Student: What surface does this minibinder cover? Its target is the U8 snoRNA-decapping enzyme from Baetidae.

Target sequence: MSSAGHCMIFAKSESQIIGFPSKAIVLMQMRFDGKLGFAGGIIEVEDESVEAGIGREMLEEMGIDPAVYPLSKGDHVSSQPFHCETLPQVKALHFYALEVTEAQIAEIENNARNAIHYGEEVLGWVRVPLYTMTDGYNGFPAFLDNNFVGNARDQLLEALIKTGIMTKEEIDSAVKVAKFSKNQ

Starting binder, 93 residues: SMTINEMLAELRKQYREGADPEKLMDVAIAIQRKVGELGSEFLSKEQRQYQVDQLLKAKEKQAKADPAEKRVILLKSIDRVKLNYKIVASLLM

Predicted starting complex, target first:
Amino acid sequence: MSSAGHCMIFAKSESQIIGFPSKAIVLMQMRFDGKLGFAGGIIEVEDESVEAGIGREMLEEMGIDPAVYPLSKGDHVSSQPFHCETLPQVKALHFYALEVTEAQIAEIENNARNAIHYGEEVLGWVRVPLYTMTDGYNGFPAFLDNNFVGNARDQLLEALIKTGIMTKEEIDSAVKVAKFSKNQ
Amino acid sequence: SMTINEMLAELRKQYREGADPEKLMDVAIAIQRKVGELGSEFLSKEQRQYQVDQLLKAKEKQAKADPAEKRVILLKSIDRVKLNYKIVASLLM
């Protein structure tokens, strides 16, 4: 296992946030370094698979028990080659998306503070605003202007398309708006 | 030469096989020093020494502990080194 793996946890939803409909609840982490990211990490020699390694990381970081929330090959979203001279054993990055129910999202959020490493590497869950407010910027485009670790922004965007939460057109529109606001 | 990931895997293997917990504590401290070197762009010399000092304190406590507690202290120290490595590695990825 010469790779790292990460996972987007999400639930399809018809809830509204201040009157703006949202197709899903999507979780990301606020990291110790102030950047947004996903649960995961380097797959260890002892891990039986990439899925098992991600499950172990989710348990350690956020208290997500892989026996209750199993990850399978069917949850795979993307893989890409990776090269870093100081981490030569990591040659690929794997990304997964795990669908749960809305009730399970709440349970996951409520249980996170019980994780063995909660508050050290990862400071908490955040929900991704998946709506765009009437000004065309606040909400998802503004969220995209945050700092993301590594390729997490691209992983988010690709997973939102592949899970059917957003269309490529919606993604492209938000990315265009975010760039304009940042360059002002 | 071995990567930090390989060193941690070997340390965990020897722990499972019941090797001497005091010898394995010294290995954990050595790995922690290498983690500090890997993370030197992000962590000051004082911050890296603090991480080593926490393990040295654990070693002092371990020396006074009964055999079962020596293994518990070692396991917690291995977990700490693994977390410290994971943090540095995530900054590099």
């Amino acid at each position: 296992m010469s790779s790292a793996g990460h996972c987007m946890i999400f639930a399809k939803s018809e809830s509204q946030i201040i009157g703006f409909p949202s197709k899903a609840i999507v979780l990301m982490q606020m990291r110790f370094d102030g950047k947004l990211g996903f649960a995961g990490g380097i797959i260890e020699v002892e891990d039986e698979s990439v899925e098992a390694g991600i499950g172990r990381e989710m348990l350690e970081e956020m208290g997500i028990d892989p026996a209750v929330y199993p990850l399978s090959k069917g949850d795979h979203v993307s893989s890409q080659p990776f090269h870093c001279e100081t981490l030569p054993q990591v040659k690929a990055l794997h990304f997964y998306a795990l669908e749960v129910t809305e009730a399970q999202i709440a349970e996951i959020e409520n249980n996170a503070r019980n994780a063995i490493h909660y508050g050290e590497e990862v400071l908490g869950w955040v929900r991704v605003p998946l709506y765009t407010m009437t000004d065309g910027y606040n909400g998802f485009p503004a969220f995209l202007d945050n700092n993301f670790v590594g390729n997490a922004r691209d992983q988010l965007l690709e997973a939102l398309i592949k899970t059917g939460i957003m269309t490529k057109e919606e993604i492209d529109s938000a990315v265009k708006v975010a760039k304009f606001s940042k360059n002002q | 030469s071995m990567t930090i990931n390989e060193m941690l895997a070997e340390l965990r293997k020897q722990y499972r096989e019941g090797a001497d917990p005091e010898k394995l504590m010294d290995v954990a401290i050595a790995i922690q020093r290498k983690v500090g070197e890997l993370g030197s762009e992000f962590l000051s010399k004082e911050q890296r020494q603090y991480q080593v000092d926490q393990l040295l304190k654990a070693k002092e406590k371990q020396a006074k502990a009964d055999p079962a507690e020596k293994r518990v202290i070692l396991l917690k120290s291995i977990d700490r080194v693994k977390l410290n490595y994971k943090i540095v590695a995530s900054l590099l990825m």

Tutor: It covers mostly loops, with parts of a helix and some strands. The target offers glutamates such as E44, E46, E57, E60, E120 and E121, the arginines R31 and R56, and nonpolar residues including F32, I42, V45 and L87. The binder meets them mainly with helix 4, supported by helix 1. Every structure and outcome here is computed, and none has been confirmed by experiment. Each variant is compared with its parent, the best design so far.

Student: What does R12K do in binder helix 1?

Tutor: It ranks about level with the parent, which stays. Arginine forms salt bridges to target E44 and E46 and rests against E46. Lysine gives up that packing but keeps the bridges, so either positive side chain seems adequate.

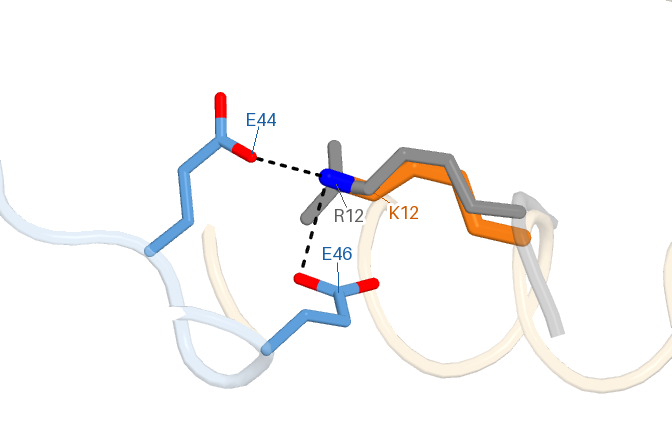
R12K beside target E44 and E46, with the old side chain gray, the new one orange and target residues blue. These views use one predicted model apiece and draw its polar contacts as dashes; some don't hold up in repeat predictions, and the text doesn't count them.

Student: And K86R, in helix 4?

Tutor: Computed binding goes down, so lysine is retained. It lies against target E57 and E121, pairing with them and E61. Arginine adds a bridge to E60, but loses the packing and approaches the target's positive R56. Those costs may outweigh the gain.

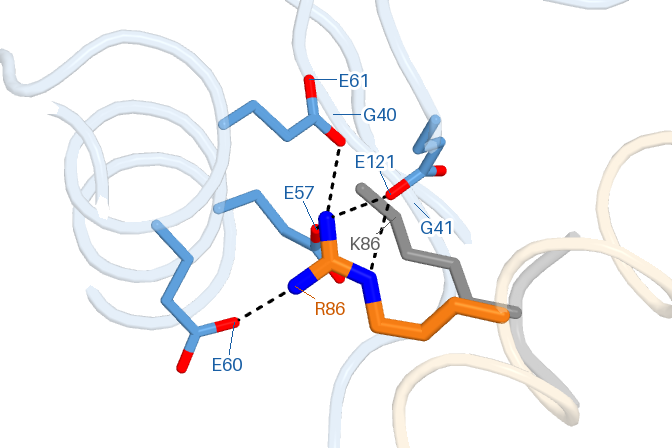
K86R among target E57, E60, E61 and E121.

Student: What about K82R, one turn earlier?

Tutor: This variant ranks higher and becomes the parent. Both side chains lean on target E44, form salt bridges to E44 and E60, and sit near R56. Arginine's broader charged group might engage the glutamates better, but the unchanged contacts do not explain the gain.

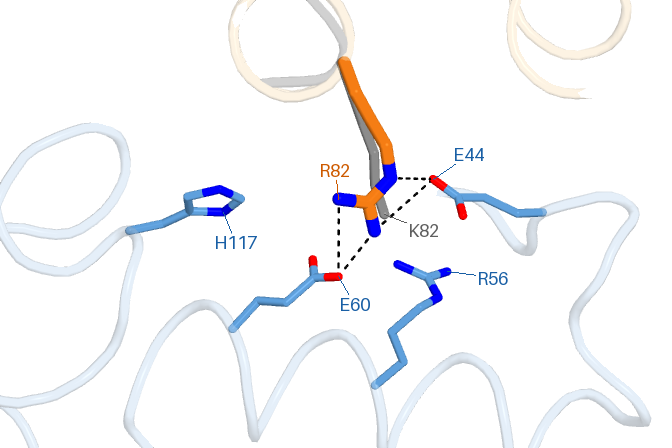
K82R with target E44, R56, E60 and H117.

Student: How does S90W fare, near the end of helix 4?

Tutor: It is predicted to be very harmful and is dropped. Serine's hydrogen bond to target R31 gives way to a large ring pressed against H6, R31 and V149. Packing shifts elsewhere: some is gained, but binder L38, R82 and I87 lose theirs with target T86, E44 and E121, respectively. The bulk probably disturbs how the binder sits.

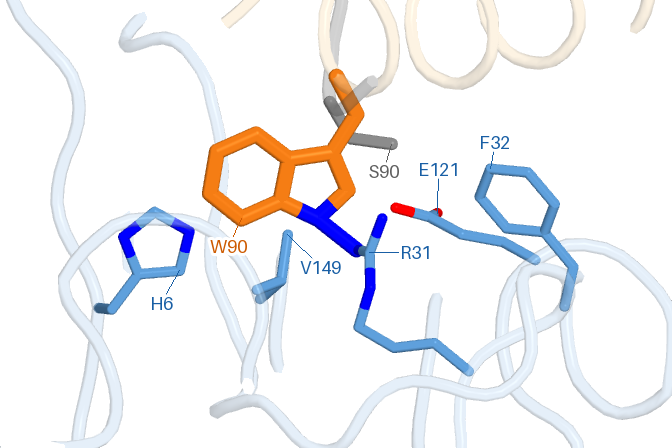
S90W with target H6, R31, F32 and V149.

Student: What happens with L92S, in the same helix?

Tutor: Computed binding hardly moves, and leucine stays. Serine still touches target L87 and adds a hydrogen bond to T86, perhaps offsetting its smaller nonpolar surface. Next door, binder M93 trades contact with target A4 for L87.

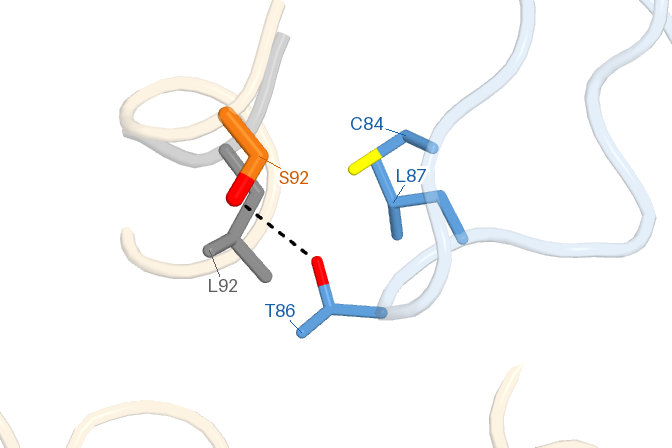
L92S beside target C84, T86 and L87.

Student: Suppose A9K, I87R, L91K and M93R come together?

Tutor: That variant ranks far lower and is discarded. In the parent, A9 meets target V45, I87 meets F32 and E121, L91 meets F32 and D33, and the terminal M93 nestles against A4, I42 and F82. The variant cannot be placed reliably, so its contacts are unknown. Charges probably suit these largely nonpolar partners poorly, though no single substitution can be blamed.

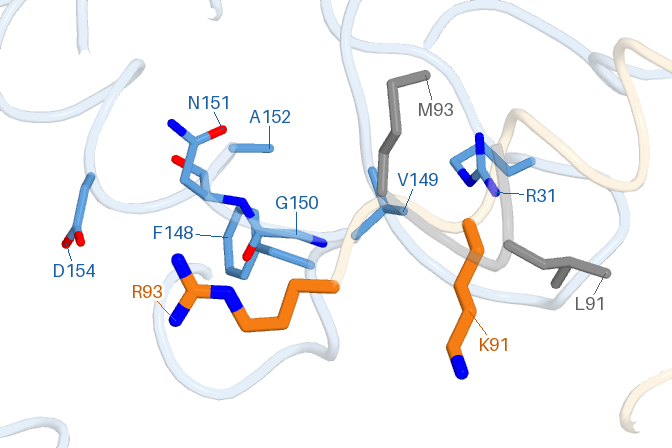
M93R and L91K, with the variant laid onto the parent's pose, near target R31, V149, G150 and N151.

Student: And L92K alone?

Tutor: It is predicted to be harmless, without displacing the parent. Lysine keeps leucine's contact with target L87 and also reaches T86. Its long carbon chain may stand in for leucine.

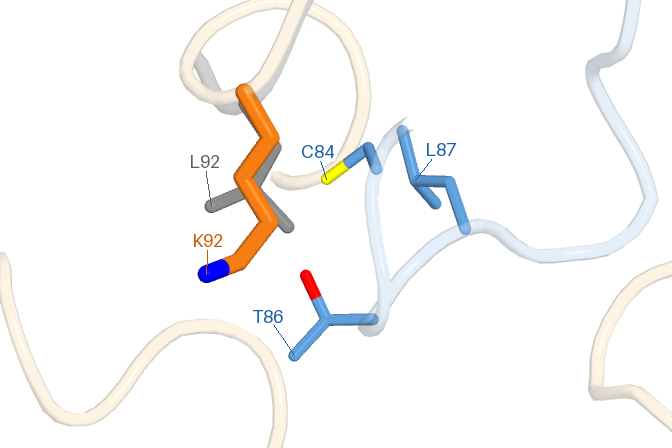
L92K with target C84, T86 and L87.

Student: What comes of combining A9K, L83A, S90A and L91F?

Tutor: The result is expected to be a much weaker binder, so none is kept. No dependable binding arrangement emerges. In the parent, L83 lies against target H117 and E120, and S90 hydrogen-bonds to R31; alanine shortens the first and removes the second's hydroxyl. The other substitutions add bulk where the parent meets target V45, F32 and D33. Any of these could contribute.

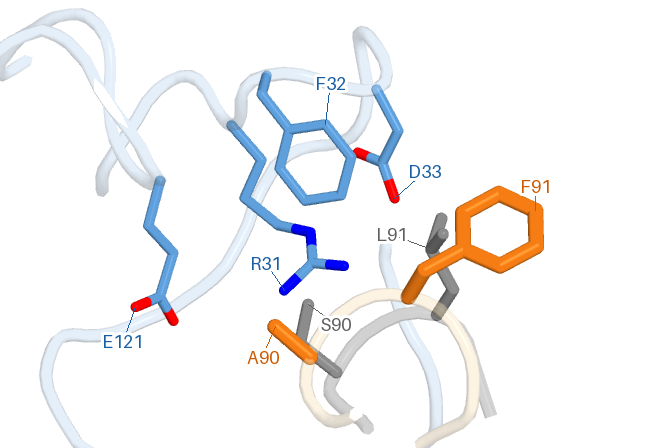
L91F and S90A with target R31, F32, D33 and E121.

Student: How about R82D?

Tutor: The predicted effect is strongly negative, and arginine stays. The variant's placement is uncertain, but aspartate cannot replace the salt bridges to target E44 and E60, and those glutamates probably repel it.

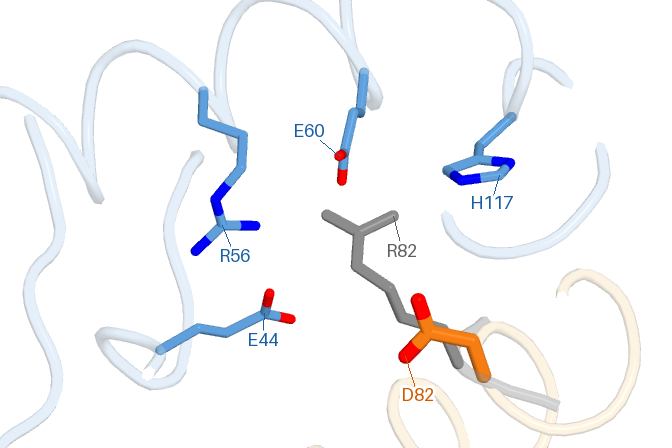
R82D with target E44, R56, E60 and H117.

Student: Back in helix 1, what does R16K do?

Tutor: The ranking is essentially unchanged, and the parent stands. Arginine pairs with target E46, whereas lysine finds no lasting partner. That bridge seems dispensable, possibly because binder R12 also engages E46.

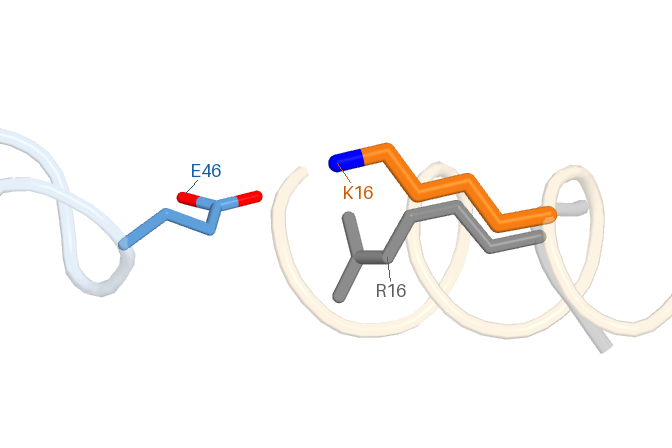
R16K near target E46.

Student: And S90D?

Tutor: It ranks lower, so serine remains. The hydrogen bond to target R31 becomes a salt bridge, but the new negative charge also lies near target E121. Repulsion there may cost more than the pairing returns.

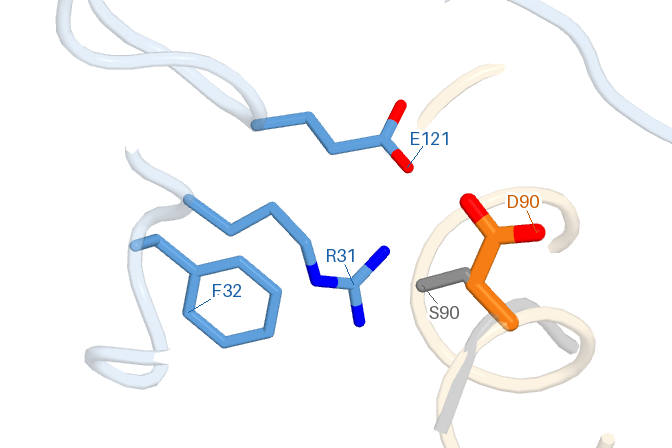
S90D with target R31, F32 and E121.

Student: What about M7L, R48Q, I73V and I87M together?

Tutor: Their predicted effect is neutral, and they are not carried forward. Binder positions 7, 48 and 73, in helices 1, 3 and 4, have no persistent contact with the target before or after. Methionine at 87 meets target F32 and E121 as isoleucine does, while binder T3 loses touch with target Q89.

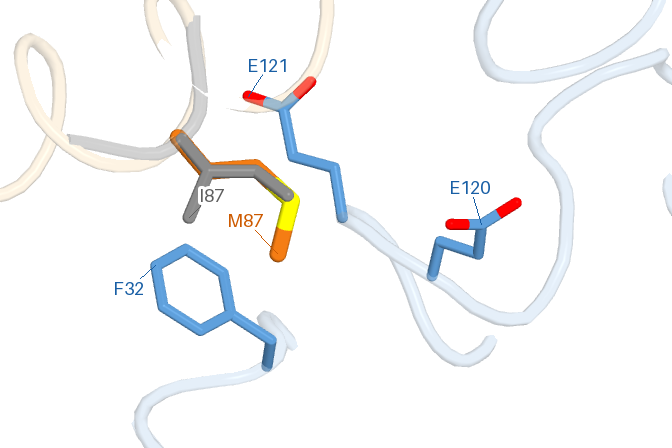
I87M with target F32, E120 and E121.

Student: What follows from A9P?

Tutor: It is predicted to be harmful, and alanine is kept. Proline preserves the contact with target V45 and adds E46, while binder D79 loses a hydrogen bond to target H117. Proline lacks the backbone hydrogen-bond donor a helix uses, so it may distort helix 1.

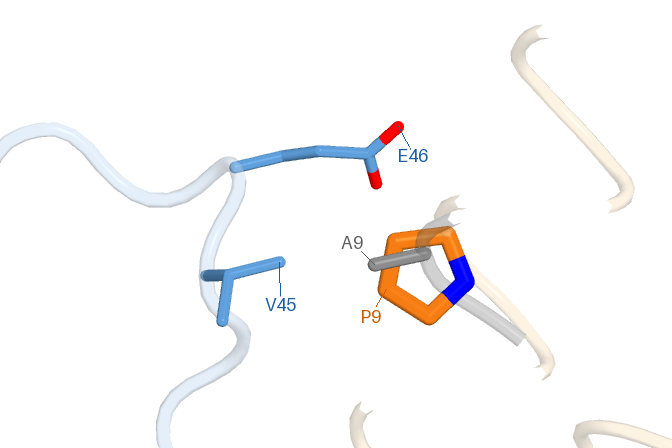
A9P beside target V45 and E46.

Student: How does R82E compare with the parent?

Tutor: Computed binding goes down sharply, and the variant is set aside. Arginine's bridges to target E44 and E60 are no longer possible, and no trustworthy complex is predicted. Since the longer glutamate fares like aspartate, negative charge is the likely problem.

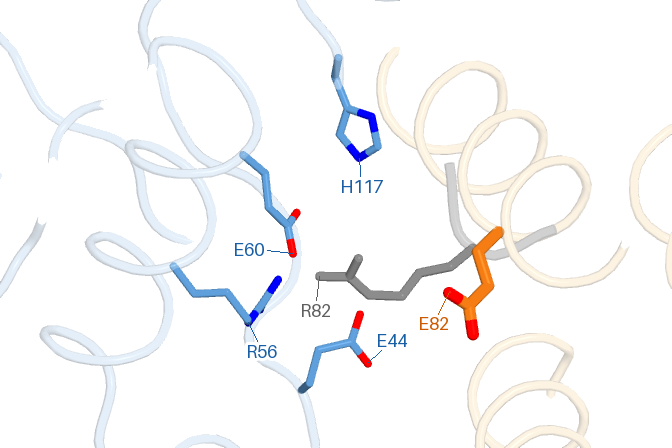
R82E with target E44, R56, E60 and H117.

Student: What does R12K do now that the parent carries R82?

Tutor: Again it ranks about the same, and R12 stays. Lysine keeps the bridges to target E44 and E46 and rests against E46. Binder R16 loses its bridge to E46, and R82 its packing against E44, at no evident net cost.

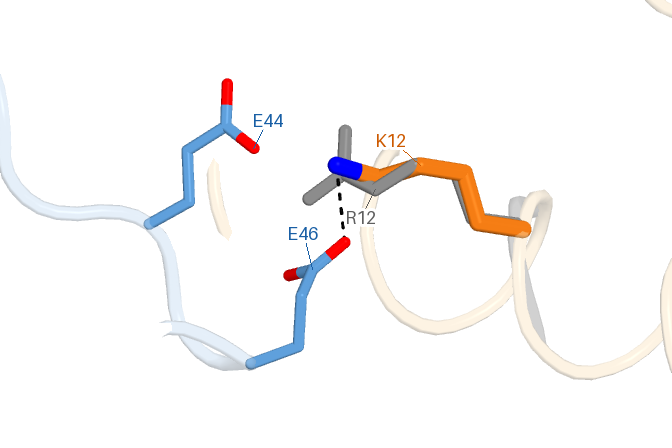
R12K with target E44 and E46.

Student: And L92Y?

Tutor: This is expected to be a stronger binder, and it becomes the parent. Where leucine touches only target L87, tyrosine spreads across C84, T86 and L87, so its broad ring may cover that loop better. Binder L38 also reaches target L87, M93 reaches G41, and S90 gains a backbone hydrogen bond to R31. Hydrogen bonds from binder D79 to target H117 and from Y85 to Q89 are lost.

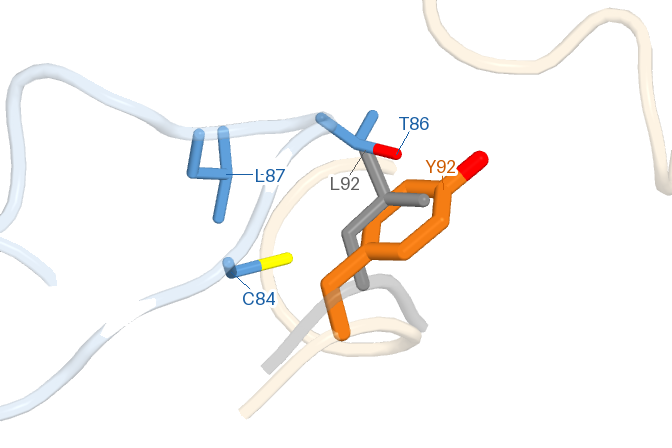
L92Y beside target C84, T86 and L87.

Student: What about K34G, I73V, L75K and I87M together?

Tutor: The combination is predicted to be helpful, and all are kept. Position 34 in helix 2 and positions 73 and 75 in helix 4 make no sustained target contact in either form. Methionine at 87 keeps target F32 and E121 and adds E120; binder L83 gains E121, while M93 loses G41. No substitution can take the credit alone, especially as I73V and I87M also appear in an earlier, neutral variant.

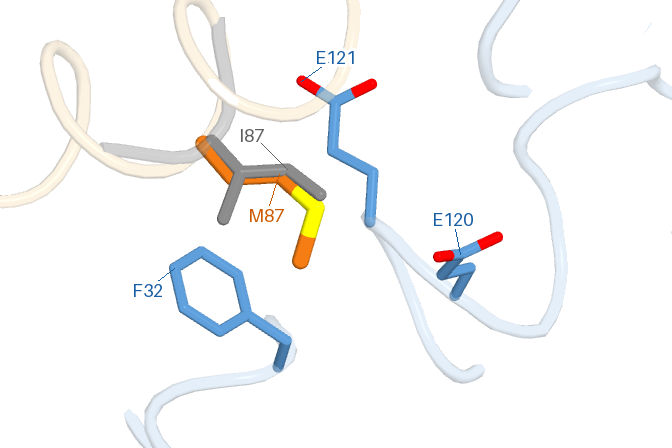
I87M among target F32, E120 and E121.

Student: Which design is best overall?

Tutor: The one carrying K34G, I73V, L75K, K82R, I87M and L92Y. It ranks far higher than the start, and its interface is predicted with confidence.

Final sequence: SMTINEMLAELRKQYREGADPEKLMDVAIAIQRGVGELGSEFLSKEQRQYQVDQLLKAKEKQAKADPAEKRVVLKKSIDRVRLNYKMVASLYM

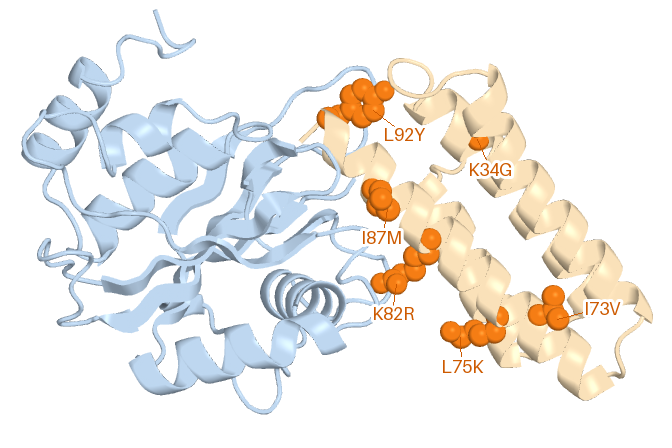
The final complex, with the target pale blue, the binder pale orange and side chains that differ from the start as orange spheres.

Student: So what does this target want from a binder?

Tutor: The predictions favor positive side chains on helix 4 facing the target's glutamates: arginine at 82 for E44 and E60, and lysine at 86 for E57, E60 and E121. They favor a small, neutral serine at 90, hydrogen-bonding to target R31. Position 92 tolerates variety but does best with tyrosine across target C84, T86 and L87. On helix 1, alanine suits 9, and arginine or lysine serves at 12 and 16.

They also support nonpolar side chains at binder 83, 87, 91 and 93, although that evidence comes from combined substitutions. They disfavor acids at 82, arginine at 86, tryptophan or aspartate at 90, proline at 9, and replacing several nonpolar contacts at once with positive charges, however many glutamates lie nearby.